The target is a DinB-like domain-containing protein from Planococcaceae, and the sequence used may represent only one domain. The site is a mainly helical surface where aromatic side chains lie among acidic ones. The binder is a nanobody of 126 residues, numbered sequentially rather than by an antibody convention. All structures and binding outcomes described here are computed predictions, with no experimental measurement behind them.

Target sequence: MNGQFFKNSLHGEGANFDTAKVFDGMDWELAGDKSGDFPHSVWELLFHMNYWQDFMLDLLNGLTPKSQNPDEESWPHTPSPESEDEWDSAIAYFLKGLEEAEQESTKDLLEKVVAGRDDTRGDCLQTIVLHNTYHAGQVVFARKIKGHWPPPANGES

Starting nanobody: EVQLVESGGGLVQAGDSLRLSCTASGRISMDEGVAWFRQAPGKEREFVSVISNYSGKTDYADSVRGRFSISADSAKNTVYLQMNSLKPEDTAVYYCAVRRYDEDEDFGNLGGVYHWGQGTQVTVSS

Backbone model:
Amino acid sequence: MNGQFFKNSLHGEGANFDTAKVFDGMDWELAGDKSGDFPHSVWELLFHMNYWQDFMLDLLNGLTPKSQNPDEESWPHTPSPESEDEWDSAIAYFLKGLEEAEQESTKDLLEKVVAGRDDTRGDCLQTIVLHNTYHAGQVVFARKIKGHWPPPANGES
Amino acid sequence: EVQLVESGGGLVQAGDSLRLSCTASGRISMDEGVAWFRQAPGKEREFVSVISNYSGKTDYADSVRGRFSISADSAKNTVYLQMNSLKPEDTAVYYCAVRRYDEDEDFGNLGGVYHWGQGTQVTVSS
Repeated sequence: MNGQFFKNSLHGEGANFDTAKVFDGMDWELAGDKSGDFPHSVWELLFHMNYWQDFMLDLLNGLTPKSQNPDEESWPHTPSPESEDEWDSAIAYFLKGLEEAEQESTKDLLEKVVAGRDDTRGDCLQTIVLHNTYHAGQVVFARKIKGHWPPPANGES
Repeated sequence: EVQLVESGGGLVQAGDSLRLSCTASGRISMDEGVAWFRQAPGKEREFVSVISNYSGKTDYADSVRGRFSISADSAKNTVYLQMNSLKPEDTAVYYCAVRRYDEDEDFGNLGGVYHWGQGTQVTVSS
């Protein structure tokens, strides 16, 4: 299995809407909307996706996880960003993480990435793909219900 | 391992501006930030400014608030410290650092610093 498989999968190619684009055109002021008893806002999902992507990228860089309560820590304390700048920064962080994962896909996928652990590079990349795809589906669904899907076409102002 | 390279130091006159850069080679995590510290001769290393790697939120020491501005270019893995209205008291070696970022933390606490750069000299003549 070559690295092009993971590069394609990180973007949902062949199966789902491009994971890199599921937040496109979202109004930051609506990102915290949980109305209608929706269990997660788009902001909460973005934070959660960033947390686990970052966790796997740390492993891919040979770092040992620092968290003792990841199930609790992987969700933000508030349903909404505090500002447009915070929203924009979180999206940029997510997209940078996707680029880092693509770069990792060009390396030896069978290599164990942390001393004393059995996780391979391929295992970590697979987790990123699966977890991001799962929650991107929730993002798209939430946006459809709220009337904010699809995003504007690229190249429109 | 993260390596930090500072640049942009030099000799300037009081009232001038100077921009420092810190380029990181390696991964900085979601719960970390990039900070600037400075050390004048015969003094302790003191906090100047910090920016969160994730949120982009910033904080400043009172002595520089309103004159210095920290920013990041994530595409270049680079953090900048724009220093305006420089005073002779700003003369120091300026150090880039990666540290734990929590909004409620005392950023002057060196125990939260994970990595230091080599430093760049800033000299402000009167």

In the starting model, which is the first lead, binder M30 in CDR1 and Y54 in CDR2 share a patch around target F47 and Y93. Binder R27 faces an acidic cluster, while binder E32 and K57 pair with target K66 and E82, respectively. Every substitution is made in the binder, and each design is compared with the current lead.

## Design 1: positions 27 and 53

With R27->M/N53->V, computed binding goes down sharply. Binder R27 forms salt bridges with target D54, D58 and E100, whereas binder N53 only grazes target Y93. The variant cannot be placed reliably. Losing the positive charge is a plausible cause, although the two substitutions are not separated.

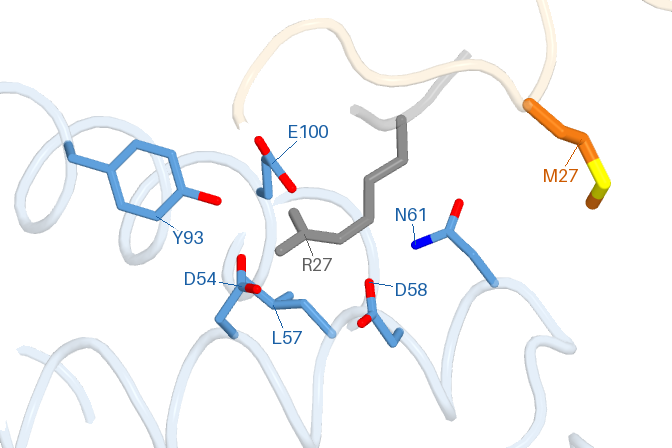
R27->M overlaid on the earlier pose near target D54, D58 and E100, with the old side chain gray, the new one orange and target residues blue. These views use one predicted model apiece and draw its polar contacts as dashes; a bond that most other predictions lack is treated as absent in the text.

## Design 2: position 29

S29->Y ranks far worse. The binder serine hydrogen bonds to target D58, and with tyrosine no dependable binding mode emerges. The ring may be too large to put its hydroxyl where serine does.

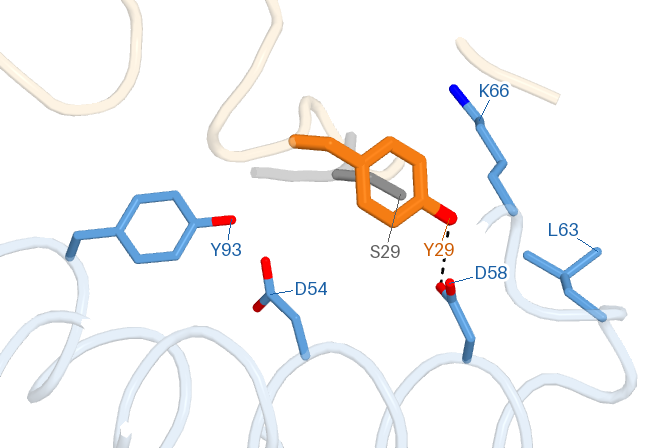
S29->Y beside target D58, L63 and K66.

## Design 3: positions 28 and 55

I28->L/S55->R is predicted to be very damaging. Binder I28 only brushes target Y93, and binder S55 sits at the fringe of target D85, E86 and S89. The variant's placement is uncertain, and these faint contacts do not explain the loss.

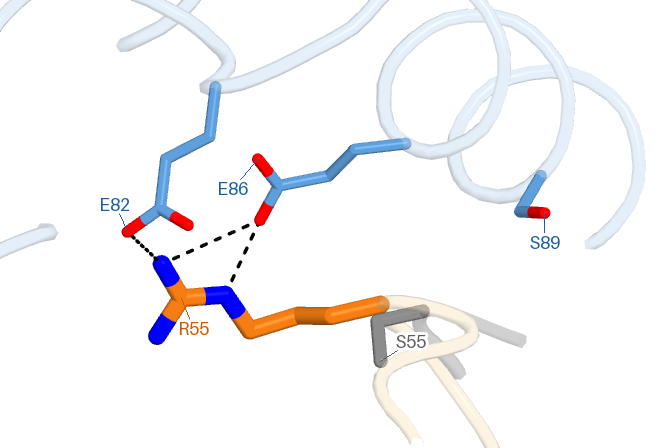
S55->R near target E82, E86 and S89.

## Design 4: position 30

M30->H is expected to hurt severely. The binder methionine lies against target F47, N50, Y51, D54 and Y93, with backbone hydrogen bonds involving the last two. Histidine yields no reliable complex, perhaps because a rigid, polar ring cannot follow this surface as a flexible, nonpolar chain does.

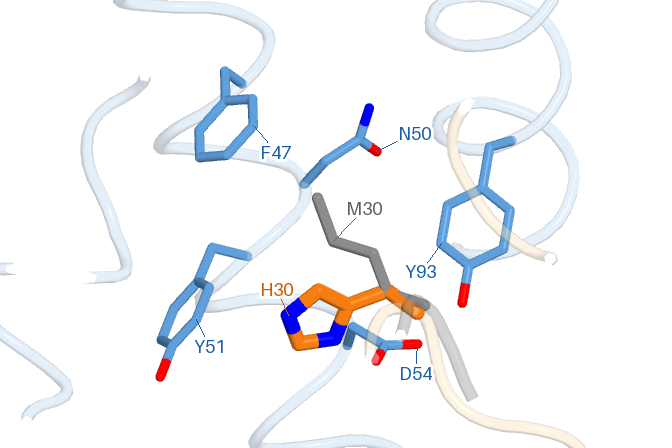
M30->H among target F47, Y51 and Y93.

## Design 5: position 30

M30->Y also ranks far worse. No trustworthy arrangement replaces the methionine's packing against target F47, Y51 and Y93. Aromatic neighbors might seem to suit tyrosine, so the result suggests that shape and flexibility matter here.

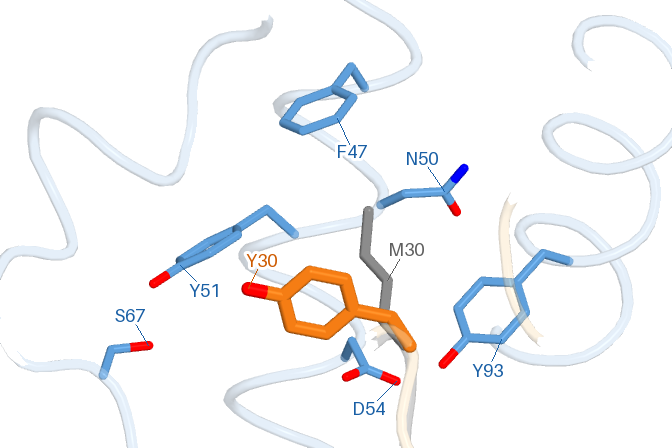
M30->Y with target F47, N50, Y51 and Y93.

## Design 6: position 55

S55->T is predicted to be tolerated, ranking about level with the current lead. Where serine makes only glancing contact, threonine rests against target E86 and gains a backbone hydrogen bond with target S89. These additions bring no clear advantage, and serine stays.

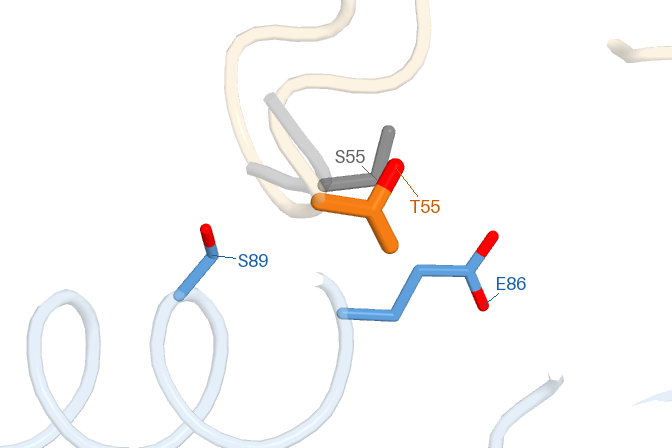
S55->T next to target E86 and S89.

## Design 7: positions 31 and 54

Computed binding falls steeply with D31->S/Y54->K. Binder Y54 lies against target F47, N50, A90 and Y93 and hydrogen bonds to N50, while binder D31 scarcely reaches target K66. The variant has no well-defined pose. Removal of the aromatic ring is the likelier cause, though it is not tested alone.

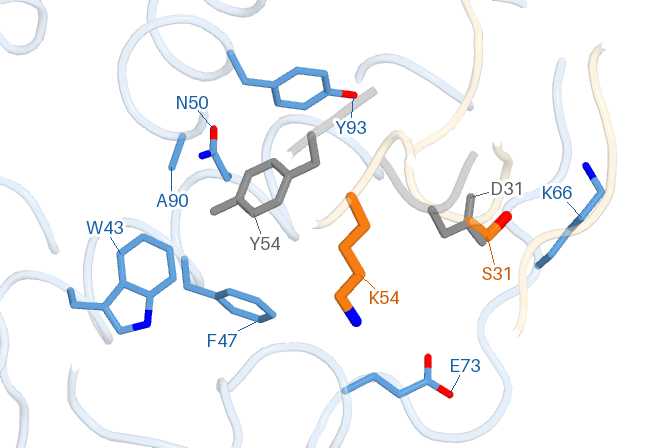
D31->S/Y54->K with target F47, N50, K66 and Y93.

## Design 8: positions 99 and 100

R99->M/R100->E ranks better and becomes the current lead, so both substitutions are carried forward. Neither CDR3 position holds a stable contact with the target before or after, leaving the gain unexplained by contacts. A change in loop conformation or overall charge might contribute.

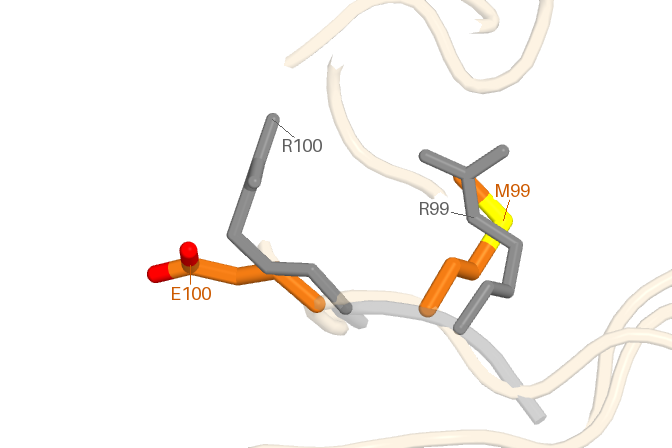
R99->M/R100->E, with no target residue close enough to draw.

## Design 9: position 110

L110->E leaves computed binding essentially unchanged and is not kept. Neither leucine nor glutamate at this CDR3 position engages the target consistently, which may be why the added charge matters little.

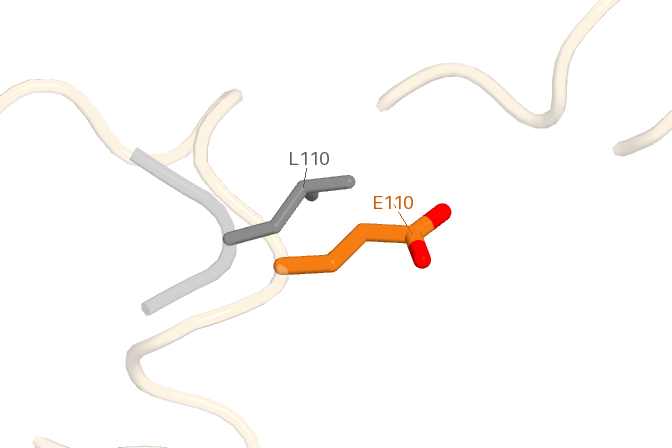
L110->E, with no target residue within drawing range.

## Design 10: position 55

S55->L is predicted to be advantageous and joins the current lead. The serine, by now modelled with a backbone hydrogen bond to target S89, gives way to a leucine lying across target E86, S89 and A90. Its longer nonpolar side chain probably covers this stretch of helix better than serine or threonine can. The gain comes despite the loss of hydrogen bonds from binder framework residues S74 and N77 to target K96.

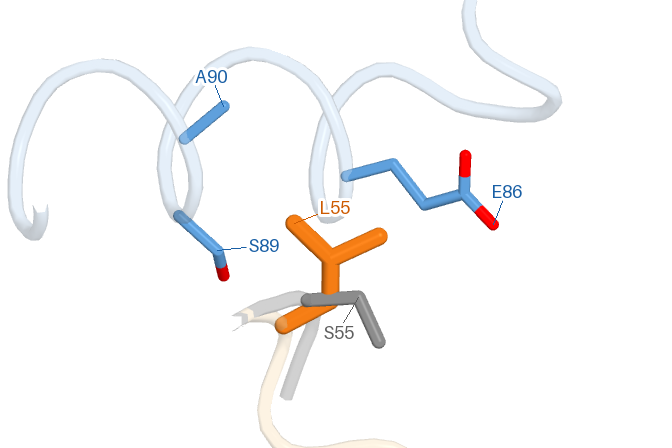
S55->L beside target E86, S89 and A90.

## Design 11: positions 27 and 31

R27->T/D31->N ranks far below the current lead. The salt bridges to target D54, D58 and E100 disappear, and binder T27 touches only target L63. Binder N31 has no lasting contact, where aspartate had a marginal one with target K66. Although binder L55 gains contact with target W43, leaving the acidic cluster without its partner probably costs more.

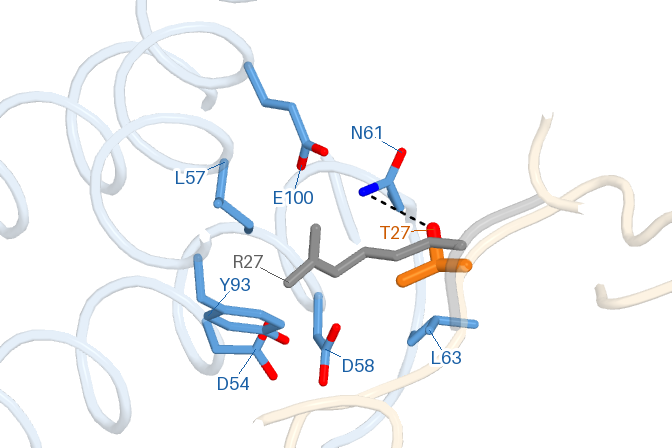
R27->T with target D54, D58, L63 and E100.

## Design 12: position 110

L110->E, now made alongside binder L55, again ranks about the same. The position still makes no persistent target contact with either side chain, and leucine is retained.

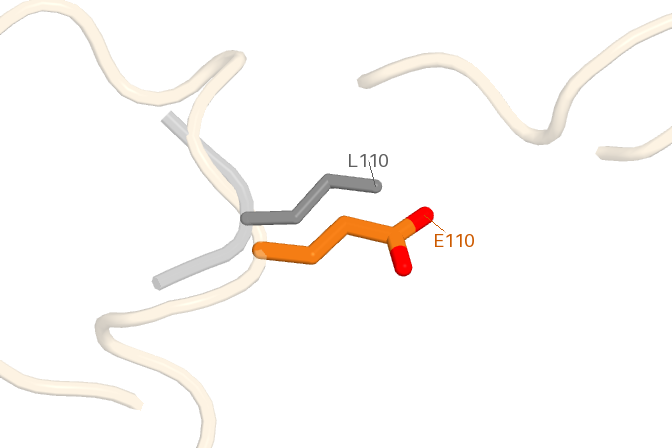
L110->E, with no target residue near enough to appear.

## Design 13: positions 30 and 32

M30->K/E32->Y is expected to hurt greatly. Binder K30 preserves the backbone hydrogen bonds but loses packing against target F47 and N50, and binder Y32 reduces a salt bridge with target K66 to a passing touch. Binder L55 and Y114 also lose contact with target S89 and K66, respectively. New interactions, including a salt bridge from binder E100 to target K66, do not compensate. Either a charge in the aromatic patch or the broken ion pair could be responsible.

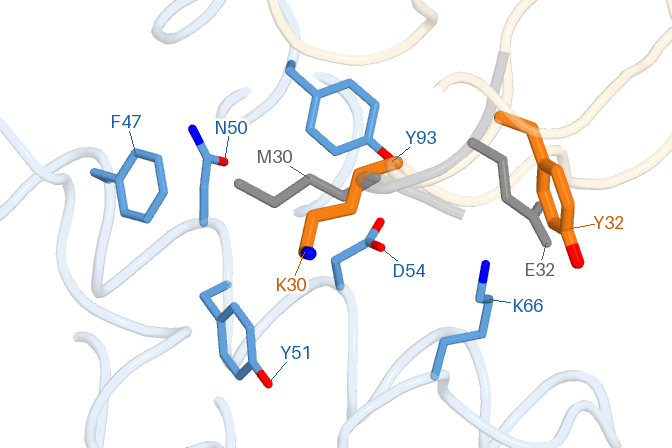
M30->K/E32->Y with target F47, Y51, K66 and Y93.

## Design 14: positions 54 and 55

Computed binding goes down with Y54->F/L55->F. Binder F54 keeps the ring's packing but lacks the hydroxyl to bond with target N50, while binder F55 exchanges target S89 and A90 for W43 and F47. Hydrogen bonds appear at target S89 and K96, and binder Y114 leaves target K66. The missing hydroxyl, the bulkier residue at 55, or both may account for the decline.

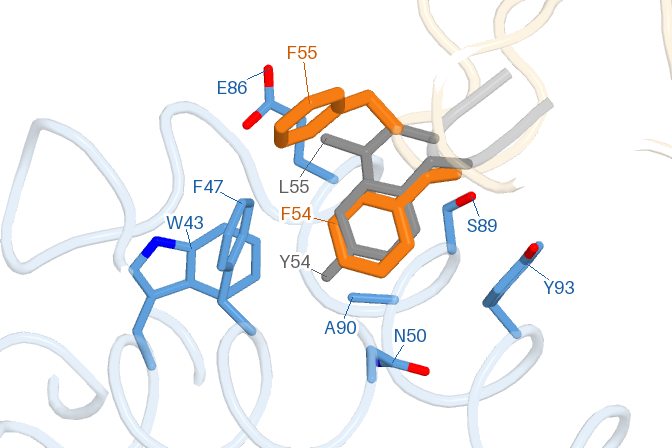
Y54->F/L55->F among target W43, F47, N50 and E86.

## Design 15: positions 27 and 114

R27->Y/Y114->L is predicted to be strongly damaging. Binder Y27 covers much of arginine's surface and hydrogen bonds to target D58, but cannot form salt bridges. Binder L114 gives up tyrosine's contact with target K66, and the bridge from binder K57 to target E82 is lost too. As with methionine and threonine at 27, the result is consistent with a need for positive charge.

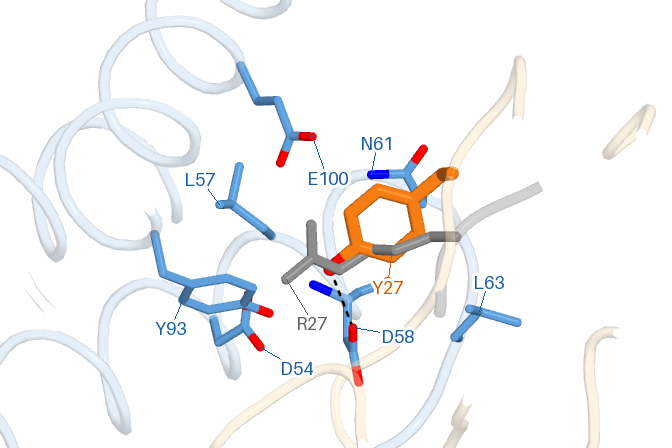
R27->Y near target D54, L57, D58 and E100.

## Design 16: position 32

E32->I ranks worse. Isoleucine loses the salt bridge to target K66 and finds no stable contact of its own, although binder L55 picks up target W43. Because this substitution is made alone, it supports a useful role for the ion pair.

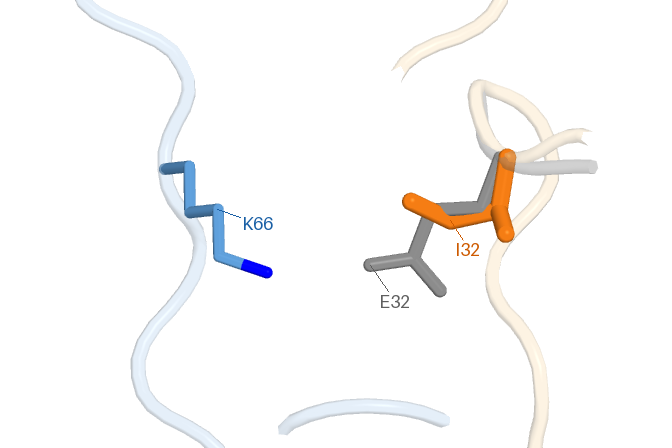
E32->I and target K66.

## Design 17: position 114

Y114->L alone makes little difference to computed binding and is not adopted. Packing against target K66 dwindles to slight contact, and binder L55 loses target S89. This tolerance points to R27->Y as the main source of the loss in design 15.

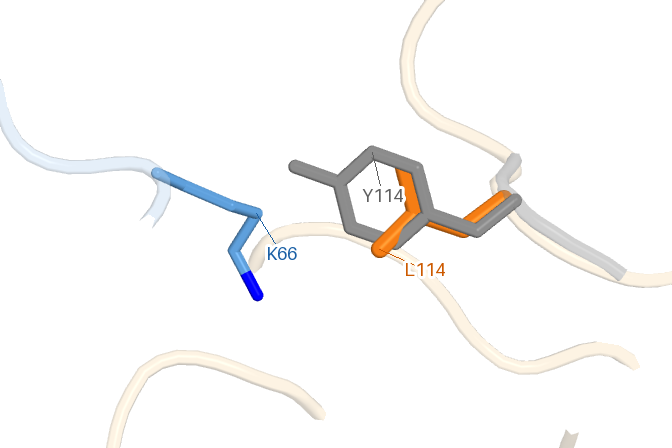
Y114->L beside target K66.

## Design 18: positions 30 and 55

M30->Q/L55->Y sends computed binding far down. In the current lead, binder M30 occupies the aromatic patch and binder L55 covers target E86, S89 and A90, but the variant cannot be positioned with confidence. Glutamine may be too polar for the first site, or tyrosine too bulky for the second.

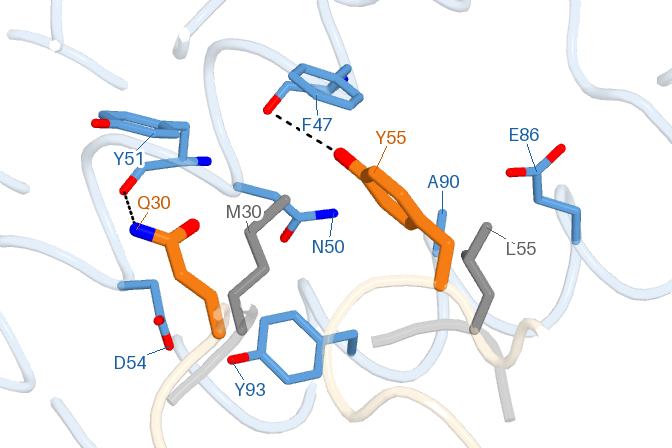
M30->Q/L55->Y with target F47, Y51, E86, A90 and Y93.

## The final design and the target's preferences

The best design overall is design 10, which carries S55->L/R99->M/R100->E. It ranks better than the start, and its interface is predicted with confidence.

Final nanobody: EVQLVESGGGLVQAGDSLRLSCTASGRISMDEGVAWFRQAPGKEREFVSVISNYLGKTDYADSVRGRFSISADSAKNTVYLQMNSLKPEDTAVYYCAVMEYDEDEDFGNLGGVYHWGQGTQVTVSS

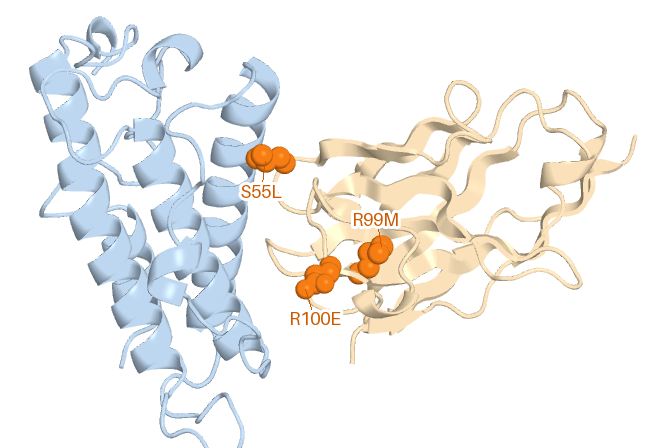
The final complex, with the target pale blue, the binder pale orange and side chains that differ from the start as orange spheres.

The predictions favor an interface carried by CDR1 and CDR2: arginine at binder position 27 against target D54, D58 and E100, flexible, nonpolar methionine at binder 30 on the aromatic patch, and tyrosine at binder 54 to pack beside it and bond to target N50. Around these, they favor a small serine at binder 29, glutamate at binder 32 opposite target K66, and leucine at binder 55. Binder K57 pairs with target E82 and E86 in the final model but is never varied. In CDR3, M99 and E100 are favored as a pair without steady target contact, while L110->E and Y114->L are neutral.

The clearest changes to avoid are the tested rings at binder 29 and 30, loss of the acid at 32 and loss of the positive charge at 27. Lysine or glutamine at 30, replacement of tyrosine at 54, and arginine or aromatic residues at 55 also appear unfavorable, although that evidence comes only from paired substitutions.